# Nanobody substitutions against a GIY-YIG domain protein

The target is a bacterial GIY-YIG domain-containing protein.

Target sequence: MGGNINWSVYIIEASDHSYYTGITTDVERRFEQHKSGPLGAKFFNGRTPLKVIYREDGHTRSTASKREIEIKKLTRLQKKAFLASHAGD

Starting nanobody, numbered sequentially along the chain: DVQLVESGGGLVQAGGSLRLSCAASGFTFLFLAMYWGRQAPGKGREWVSGISMGSSVIAYASSVKGRFTISRDNAKNTLYLQMNNLKPEDTALYYCARGRSIFGPFEYWGQGTQVTVSS

Predicted complex (target, then binder):
């Protein structure tokens, strides 16, 4: 499988301190889409995306999708611990 | 203290097999991607394989694909590398490492275990 490796997995902290996990080929463009305009995720209806607090580059679409599922299975408390484990790495 | 302790290395004939283990302590093993790397005498470190926290994303260097299998047991805080059909060019110090994603960067690694493959 020699798919393109231009996919990223990312986590955004929102204005209510909730976490949004997604995948994209362009994290900066996707963040701006979430922030304004009609192309953002429904999650941000009523929440403002504040910043990208986590990213993993170099994925294929397939590996990014699998990784997104792994991260989404974490409870909110586990996701905070996951993010803390990666802070300063 | 973060510790990564590799074991299972040794002297083996070409075509043989070894299983390496890496025992981890001092951090939450479940949340981190884990890697095997190796360093042959007089050469730089080479990434060998990486595995995501849930084992759903696994990758191998082309030089070992089809011969090596990475796995992890999160209940035992242990990372494994099954090495089959070993070749003299696989001779190296093998070390495990932890990090953010399976592709690096590598932030911490153990002392390593020596694998020597005779022809």
């Amino acid at each position: 499988m020699g798919g393109n490796i231009n996919w990223s997995v990312y986590i955004i902290e929102a204005s209510d301190h909730s976490y949004y996990t997604g995948i994209t080929t362009d994290v900066e463009r996707r963040f701006e889409q979430h922030k304004s305009g009609p192309l953002g995720a429904k999650f941000f209806n009523g929440r403002t995306p504040l910043k990208v607090i986590y990213r993993e580059d170099g994925h294929t679409r397939s590996t990014a999708s699998k990784r997104e599922i792994e991260i989404k299975k974490l409870t909110r408390l586990q996701k905070k611990a996951f993010l803390a484990s990666h802070a300063g790495d | 203290d973060v510790q990564l302790v590799e074991s299972g290395g040794g002297l083996v004939q070409a075509g043989g097999s070894l299983r390496l283990s890496c025992a981890a302590s001092g951090f939450t093993f479940l949340f981190l991607a884990m890697y095997w790397g190796r360093q042959a005498p007089g050469k730089g470190r080479e990434w060998v394989s990486g595995i995501s926290m849930g084992s759903s994303v696994i990758a191998y260097a082309s030089s070992v694909k089809g011969r090596f299998t990475i796995s992890r047991d999160n209940a035992k805080n242990t990372l494994y590398l099954q090495m089959n059909n070993l070749k003299p060019e696989d001779t190296a110090l093998y070390y495990c490492a932890r990090g953010r994603s399976i592709f690096g960067p590598f932030e911490y690694w153990g002392q390593g275990t020596q694998v020597t493959v005779s022809s």

All structures and binding changes here are computed predictions, not measurements.

## Round 1

Ser52, in the binder's CDR2 loop, hydrogen-bonds to target Glu70. What does S52M do?

It is predicted to destabilize the complex, so the starting design remains the parent sequence. Met52 cannot be placed reliably, but losing the hydroxyl that bonds to the glutamate is a plausible cost.

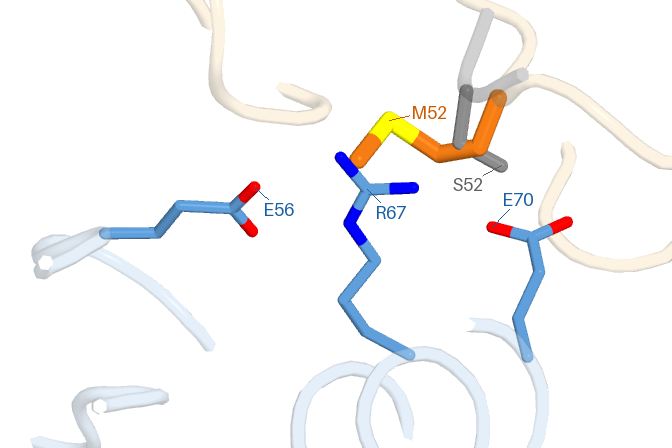
S52M near target Glu56, Arg67 and Glu70, with the old side chain gray, the new one orange and target residues blue. These views use one predicted model apiece and draw its polar contacts as dashes; the text counts only contacts that most of the models share.

## Round 2

Binder Ser56 in CDR2 lies against target Glu70 and hydrogen-bonds to it through backbone and side chain. Arg100 in CDR3 contacts target Tyr54 and His86 and bonds to the Asp89 backbone. How do S56W and R100T fare together?

The variant ranks about level with the parent sequence, which is kept. Trp56 retains the backbone bond and lies against target Ile69, Glu70 and Lys73, while Thr100 reaches only His86. Gains in one loop may offset losses in the other.

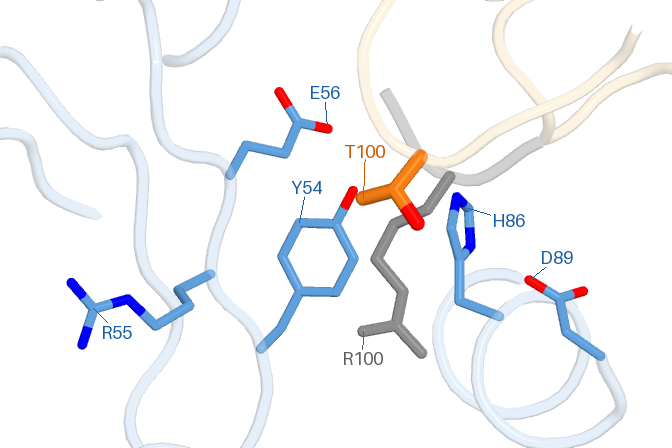
R100T with target Tyr54, Arg55, Glu56, His86 and Asp89.

## Round 3

What if binder Ser56, with its backbone and side-chain bonds to target Glu70, changes alone through S56H?

The result is a poorer predicted binder and is dropped. Its geometry is uncertain. Histidine may fail to replace the hydroxyl's bond without supplying tryptophan's broad contact surface.

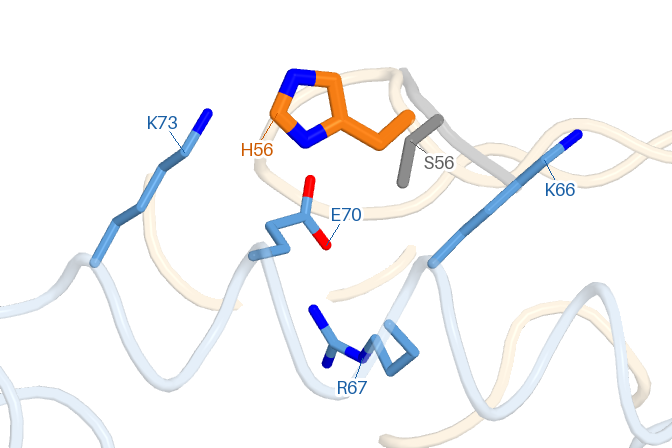
S56H with target Lys66, Arg67, Glu70 and Lys73.

## Round 4

In CDR1, binder Phe31 sits against target Leu74, Gln78, Ala81 and Phe82, and its backbone bonds to His86. Binder Leu32 also touches that histidine. What follows from F31Q with L32Q?

The pair is predicted to diminish binding and is not retained. No dependable arrangement emerges. Polar amides probably suit this largely hydrophobic patch poorly, though neither substitution can be blamed individually.

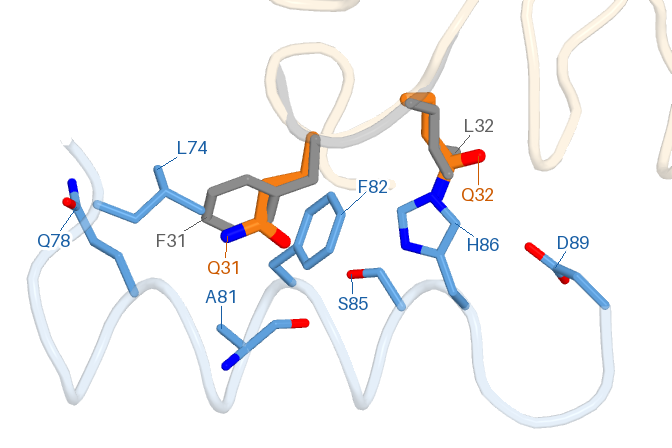
F31Q and L32Q laid onto the parent's pose, with target Leu74, Gln78, Ala81, Phe82 and His86.

## Round 5

Binder Val57 in CDR2 rests against target Thr63 and Arg67. How does V57E, which adds a negative charge, compare?

It ranks lower, and valine stays. The new contacts are unresolved. Although glutamate could in principle pair with arginine, this spot may favor nonpolar contact with the threonine's methyl group and the arginine's hydrocarbon stem.

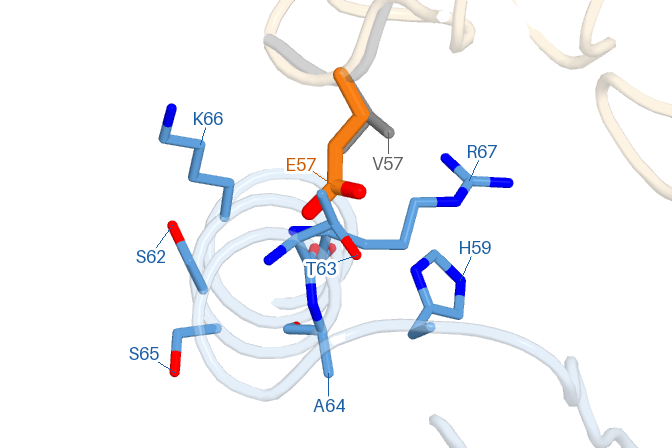
V57E laid onto the parent's pose, near target Thr63, Lys66 and Arg67.

## Round 6

Binder Phe31 covers the patch around target Ala81 and Phe82, and binder Ser52 bonds to target Glu70. What is the effect of F31L plus S52K?

Together they are predicted to destabilize the complex, and both are discarded. Neither side chain can be located with confidence. Leucine may cover less of the patch, or lysine may be too long for serine's place despite its complementary charge.

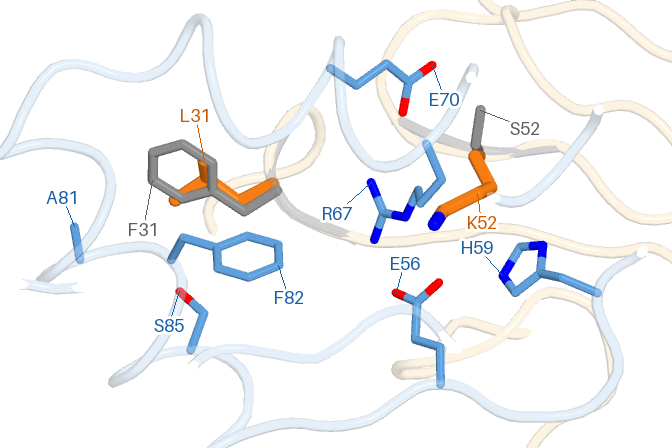
F31L and S52K laid onto the parent's pose, near target Arg67, Glu70, Ala81 and Phe82.

## Round 7

Histidine, like serine, can donate a hydrogen bond. What happens when S52H puts it in place of the binder hydroxyl that meets target Glu70?

This variant is a poorer predicted binder, so Ser52 remains. Its binding mode is unclear, but the result suggests that the position needs small size as well as a donor.

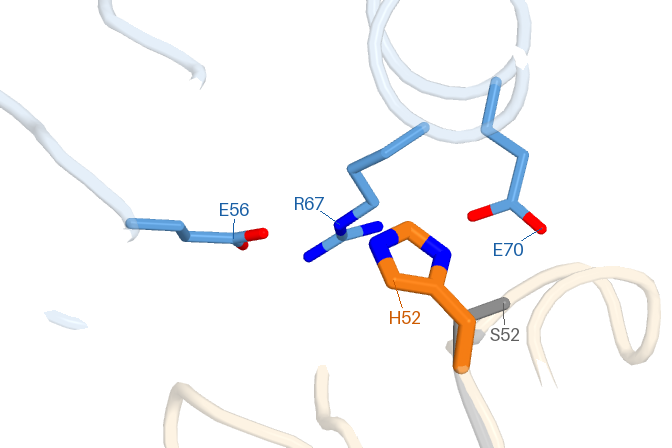
S52H laid onto the parent's pose, with target Glu56, Arg67 and Glu70.

## Round 8

Binder Met53 in CDR2 nestles among target Glu70, Ile71, Leu74 and Phe82. How does M53Y fare?

It is predicted to diminish binding and is set aside. Tyr53 has no trustworthy placement. Flexible methionine probably follows this mostly hydrophobic surface more easily than a rigid ring does.

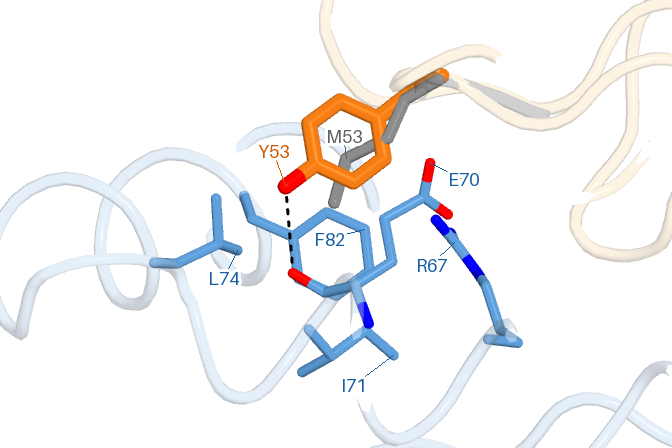
M53Y with target Arg67, Glu70, Ile71, Leu74 and Phe82.

## Round 9

Binder Leu30 in CDR1 has no consistent target contact, while Val57 touches target Thr63 and Arg67. What do L30R and V57I do together?

They are predicted to boost binding, and both enter the parent sequence. Ile57 keeps valine's contacts and adds target Lys66, whereas Arg30 only grazes target Leu74 and Gln78. Isoleucine's extra carbon may fill the site better, but the two contributions cannot be separated.

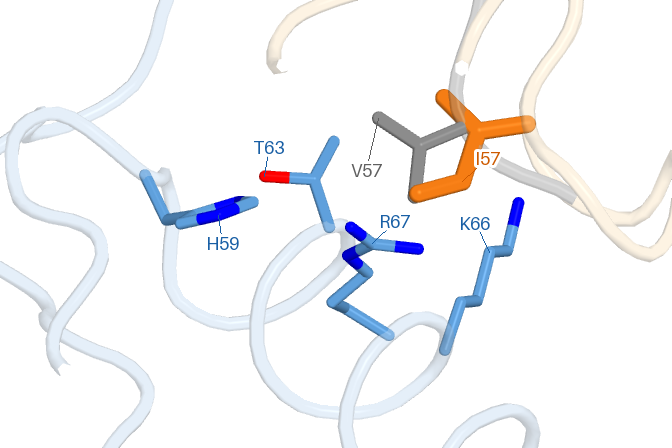
V57I with target His59, Thr63, Lys66 and Arg67.

## Round 10

Binder Leu32 now just brushes target Ser85 and His86. What does L32Y do here?

The variant ranks far lower and is dropped. With no reliable structure, contacts cannot explain the loss. The larger ring may be hard to accommodate in this particular parent sequence.

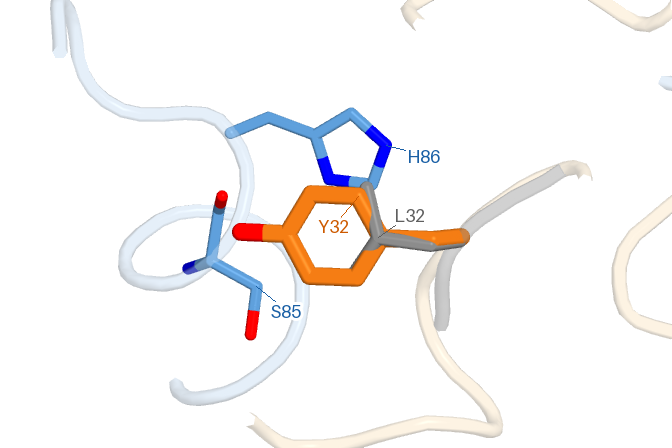
L32Y laid onto the parent's pose, with target Ser85 and His86.

## Round 11

Binder Ile57 lies against target Thr63, Lys66 and Arg67. What comes of enlarging it through I57Y?

The substitution is predicted to destabilize the complex greatly, so isoleucine stays. The tyrosine's position is uncertain, but a site that accepts valine and isoleucine may lack room for an aromatic ring.

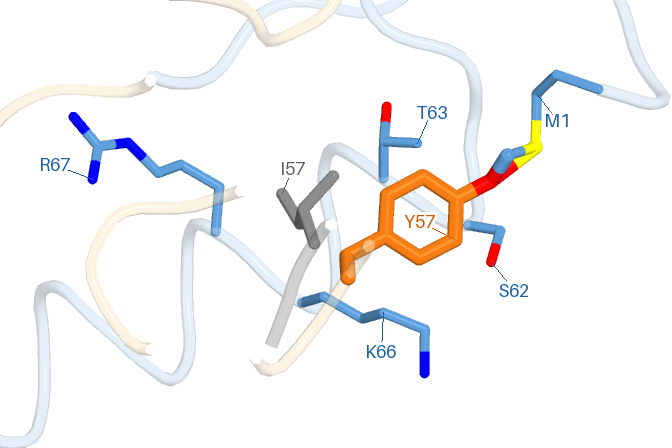
I57Y with target Met1, Ser62, Thr63, Lys66 and Arg67.

## Round 12

Binder Glu107 in CDR3 makes no lasting contact with the target. What does the charge reversal E107K do?

It gives a far better predicted binder, which becomes the parent sequence. Lys107 hydrogen-bonds to the backbone of target Asp89, and binder Arg100 gains a bond to the backbone of target Arg55. Asp89 is acidic and ends the target chain shown, so lysine probably turns repulsion into attraction and may help CDR3 settle.

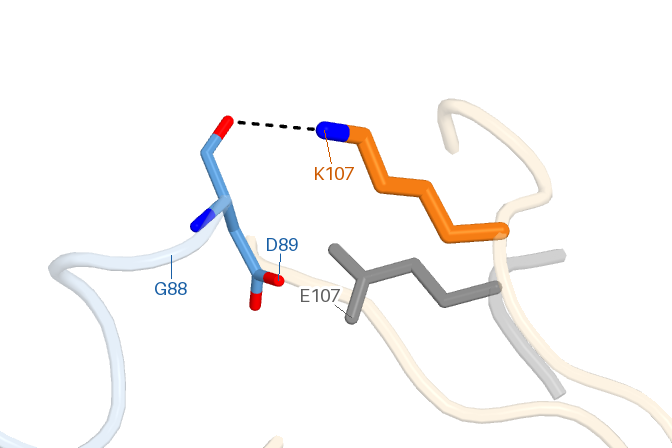
E107K with target Gly88 and Asp89.

## Round 13

Binder Leu32 now rests on target His86, while Ser101 in CDR3 has no regular target partner. How does L32Y combined with S101N fare?

The pair is predicted to stabilize the complex and is carried forward. Tyr32 contacts target His86 and hydrogen-bonds to the backbone and side chain of Ser85. Asn101 bonds to the backbones of target Asp57 and Gly58 and touches His59. Meanwhile, binder Phe31 loses contact with target Leu74, Gln78 and Ser85.

L32Y ranks far lower in round 10, so context appears to matter. Lys107 or Asn101 may support a pose that accommodates the ring.

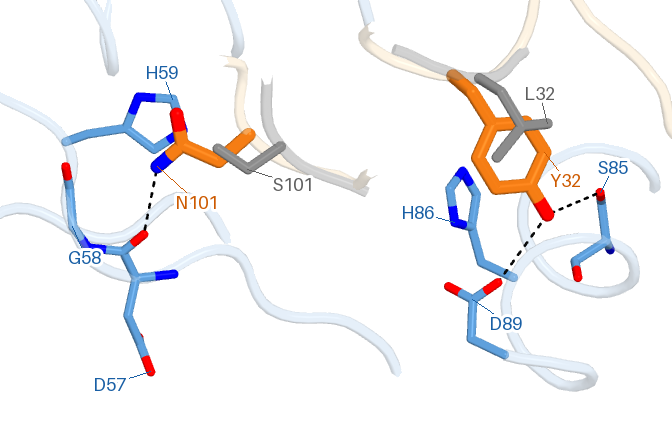
L32Y and S101N with target Asp57, Gly58, His59, Ser85 and His86.

## Round 14

Binder Ser52 still hydrogen-bonds to target Glu70. What does S52Y do in this parent sequence?

It is predicted to diminish binding sharply and is rejected. Tyr52 touches target His59 and Arg67 instead of bonding to Glu70. Binder Ser55 also loses its backbone bond to that glutamate, and binder Met53 parts from target Ile71 and Phe82. The bulk probably displaces CDR2, consistent with the lower rank of every variant with a larger residue here.

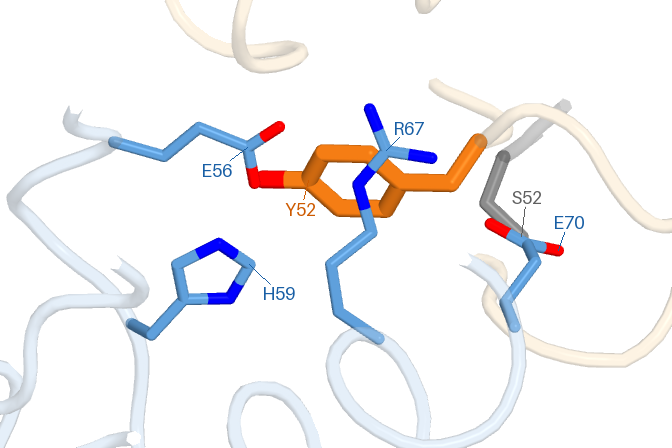
S52Y with target Glu56, His59, Arg67 and Glu70.

## Round 15

Binder Tyr32 hydrogen-bonds to target Ser85 and leans on His86. What happens when Y32F removes its hydroxyl?

Predicted binding is essentially unchanged, and the parent sequence keeps tyrosine. Phe32 touches both target residues without the hydrogen bonds. Also lost are the binder's Ser55 backbone bond to target Glu70 and its Arg100 salt bridge to target Asp89. Ring contact seems to matter more here than the hydroxyl.

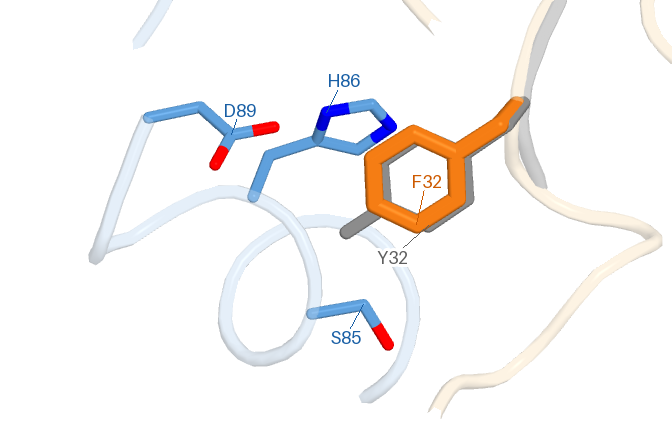
Y32F with target Ser85, His86 and Asp89.

## Round 16

Binder Met53 contacts target Arg67, Glu70, Ile71, Leu74 and Phe82. Binder Asn101 bonds to the target backbone at Asp57 and Gly58 and touches His59. What results from M53W with N101S?

The variant is a far poorer predicted binder, and the parent sequence stands. Trp53 touches the same residues as methionine, while Ser101 has no persistent contact. Losing asparagine's bonds is a likely cost, though tryptophan may also fit less well.

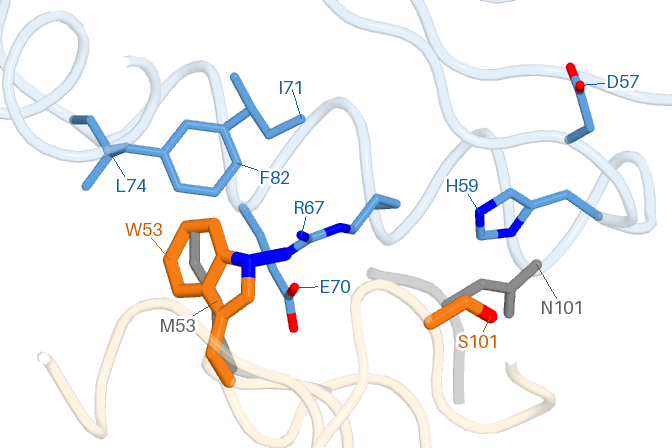
M53W and N101S with target Asp57, His59, Arg67, Glu70, Ile71, Leu74 and Phe82.

## The final design and what the target wants

The best design comes from round 13 and carries L30R, L32Y, V57I, S101N and E107K. It ranks far higher than the start, and its interface is predicted with confidence.

Final sequence: DVQLVESGGGLVQAGGSLRLSCAASGFTFRFYAMYWGRQAPGKGREWVSGISMGSSIIAYASSVKGRFTISRDNAKNTLYLQMNNLKPEDTALYYCARGRNIFGPFKYWGQGTQVTVSS

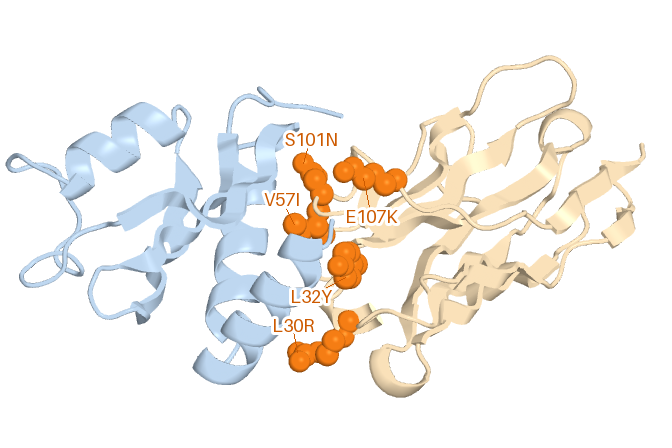
The final complex, with the target pale blue, the binder pale orange and side chains that differ from the start as orange spheres.

The predictions favor a CDR2 that surrounds target Glu70 with hydrogen bonds, from the side chains of binder Ser52 and Ser56 and the backbone of residues 54 to 56. Beside these, they favor flexible, hydrophobic methionine at binder position 53 and a compact, branched side chain at 57. In CDR1, Phe31 covers target Ala81 and Phe82, and either tyrosine or phenylalanine at 32 suits target Ser85 and His86 once the binder has Asn101 and Lys107.

In CDR3, the predictions favor positive charge near target Asp89, where binder Arg98 and Arg100 form salt bridges and Lys107 bonds to the backbone. They also favor designs with asparagine at 101, reaching the target backbone at Asp57 and Gly58.

They disfavor larger residues at binder position 52, aromatic rings at 53 or 57, histidine at 56, glutamate at 57 or 107, and paired glutamines at 31 and 32.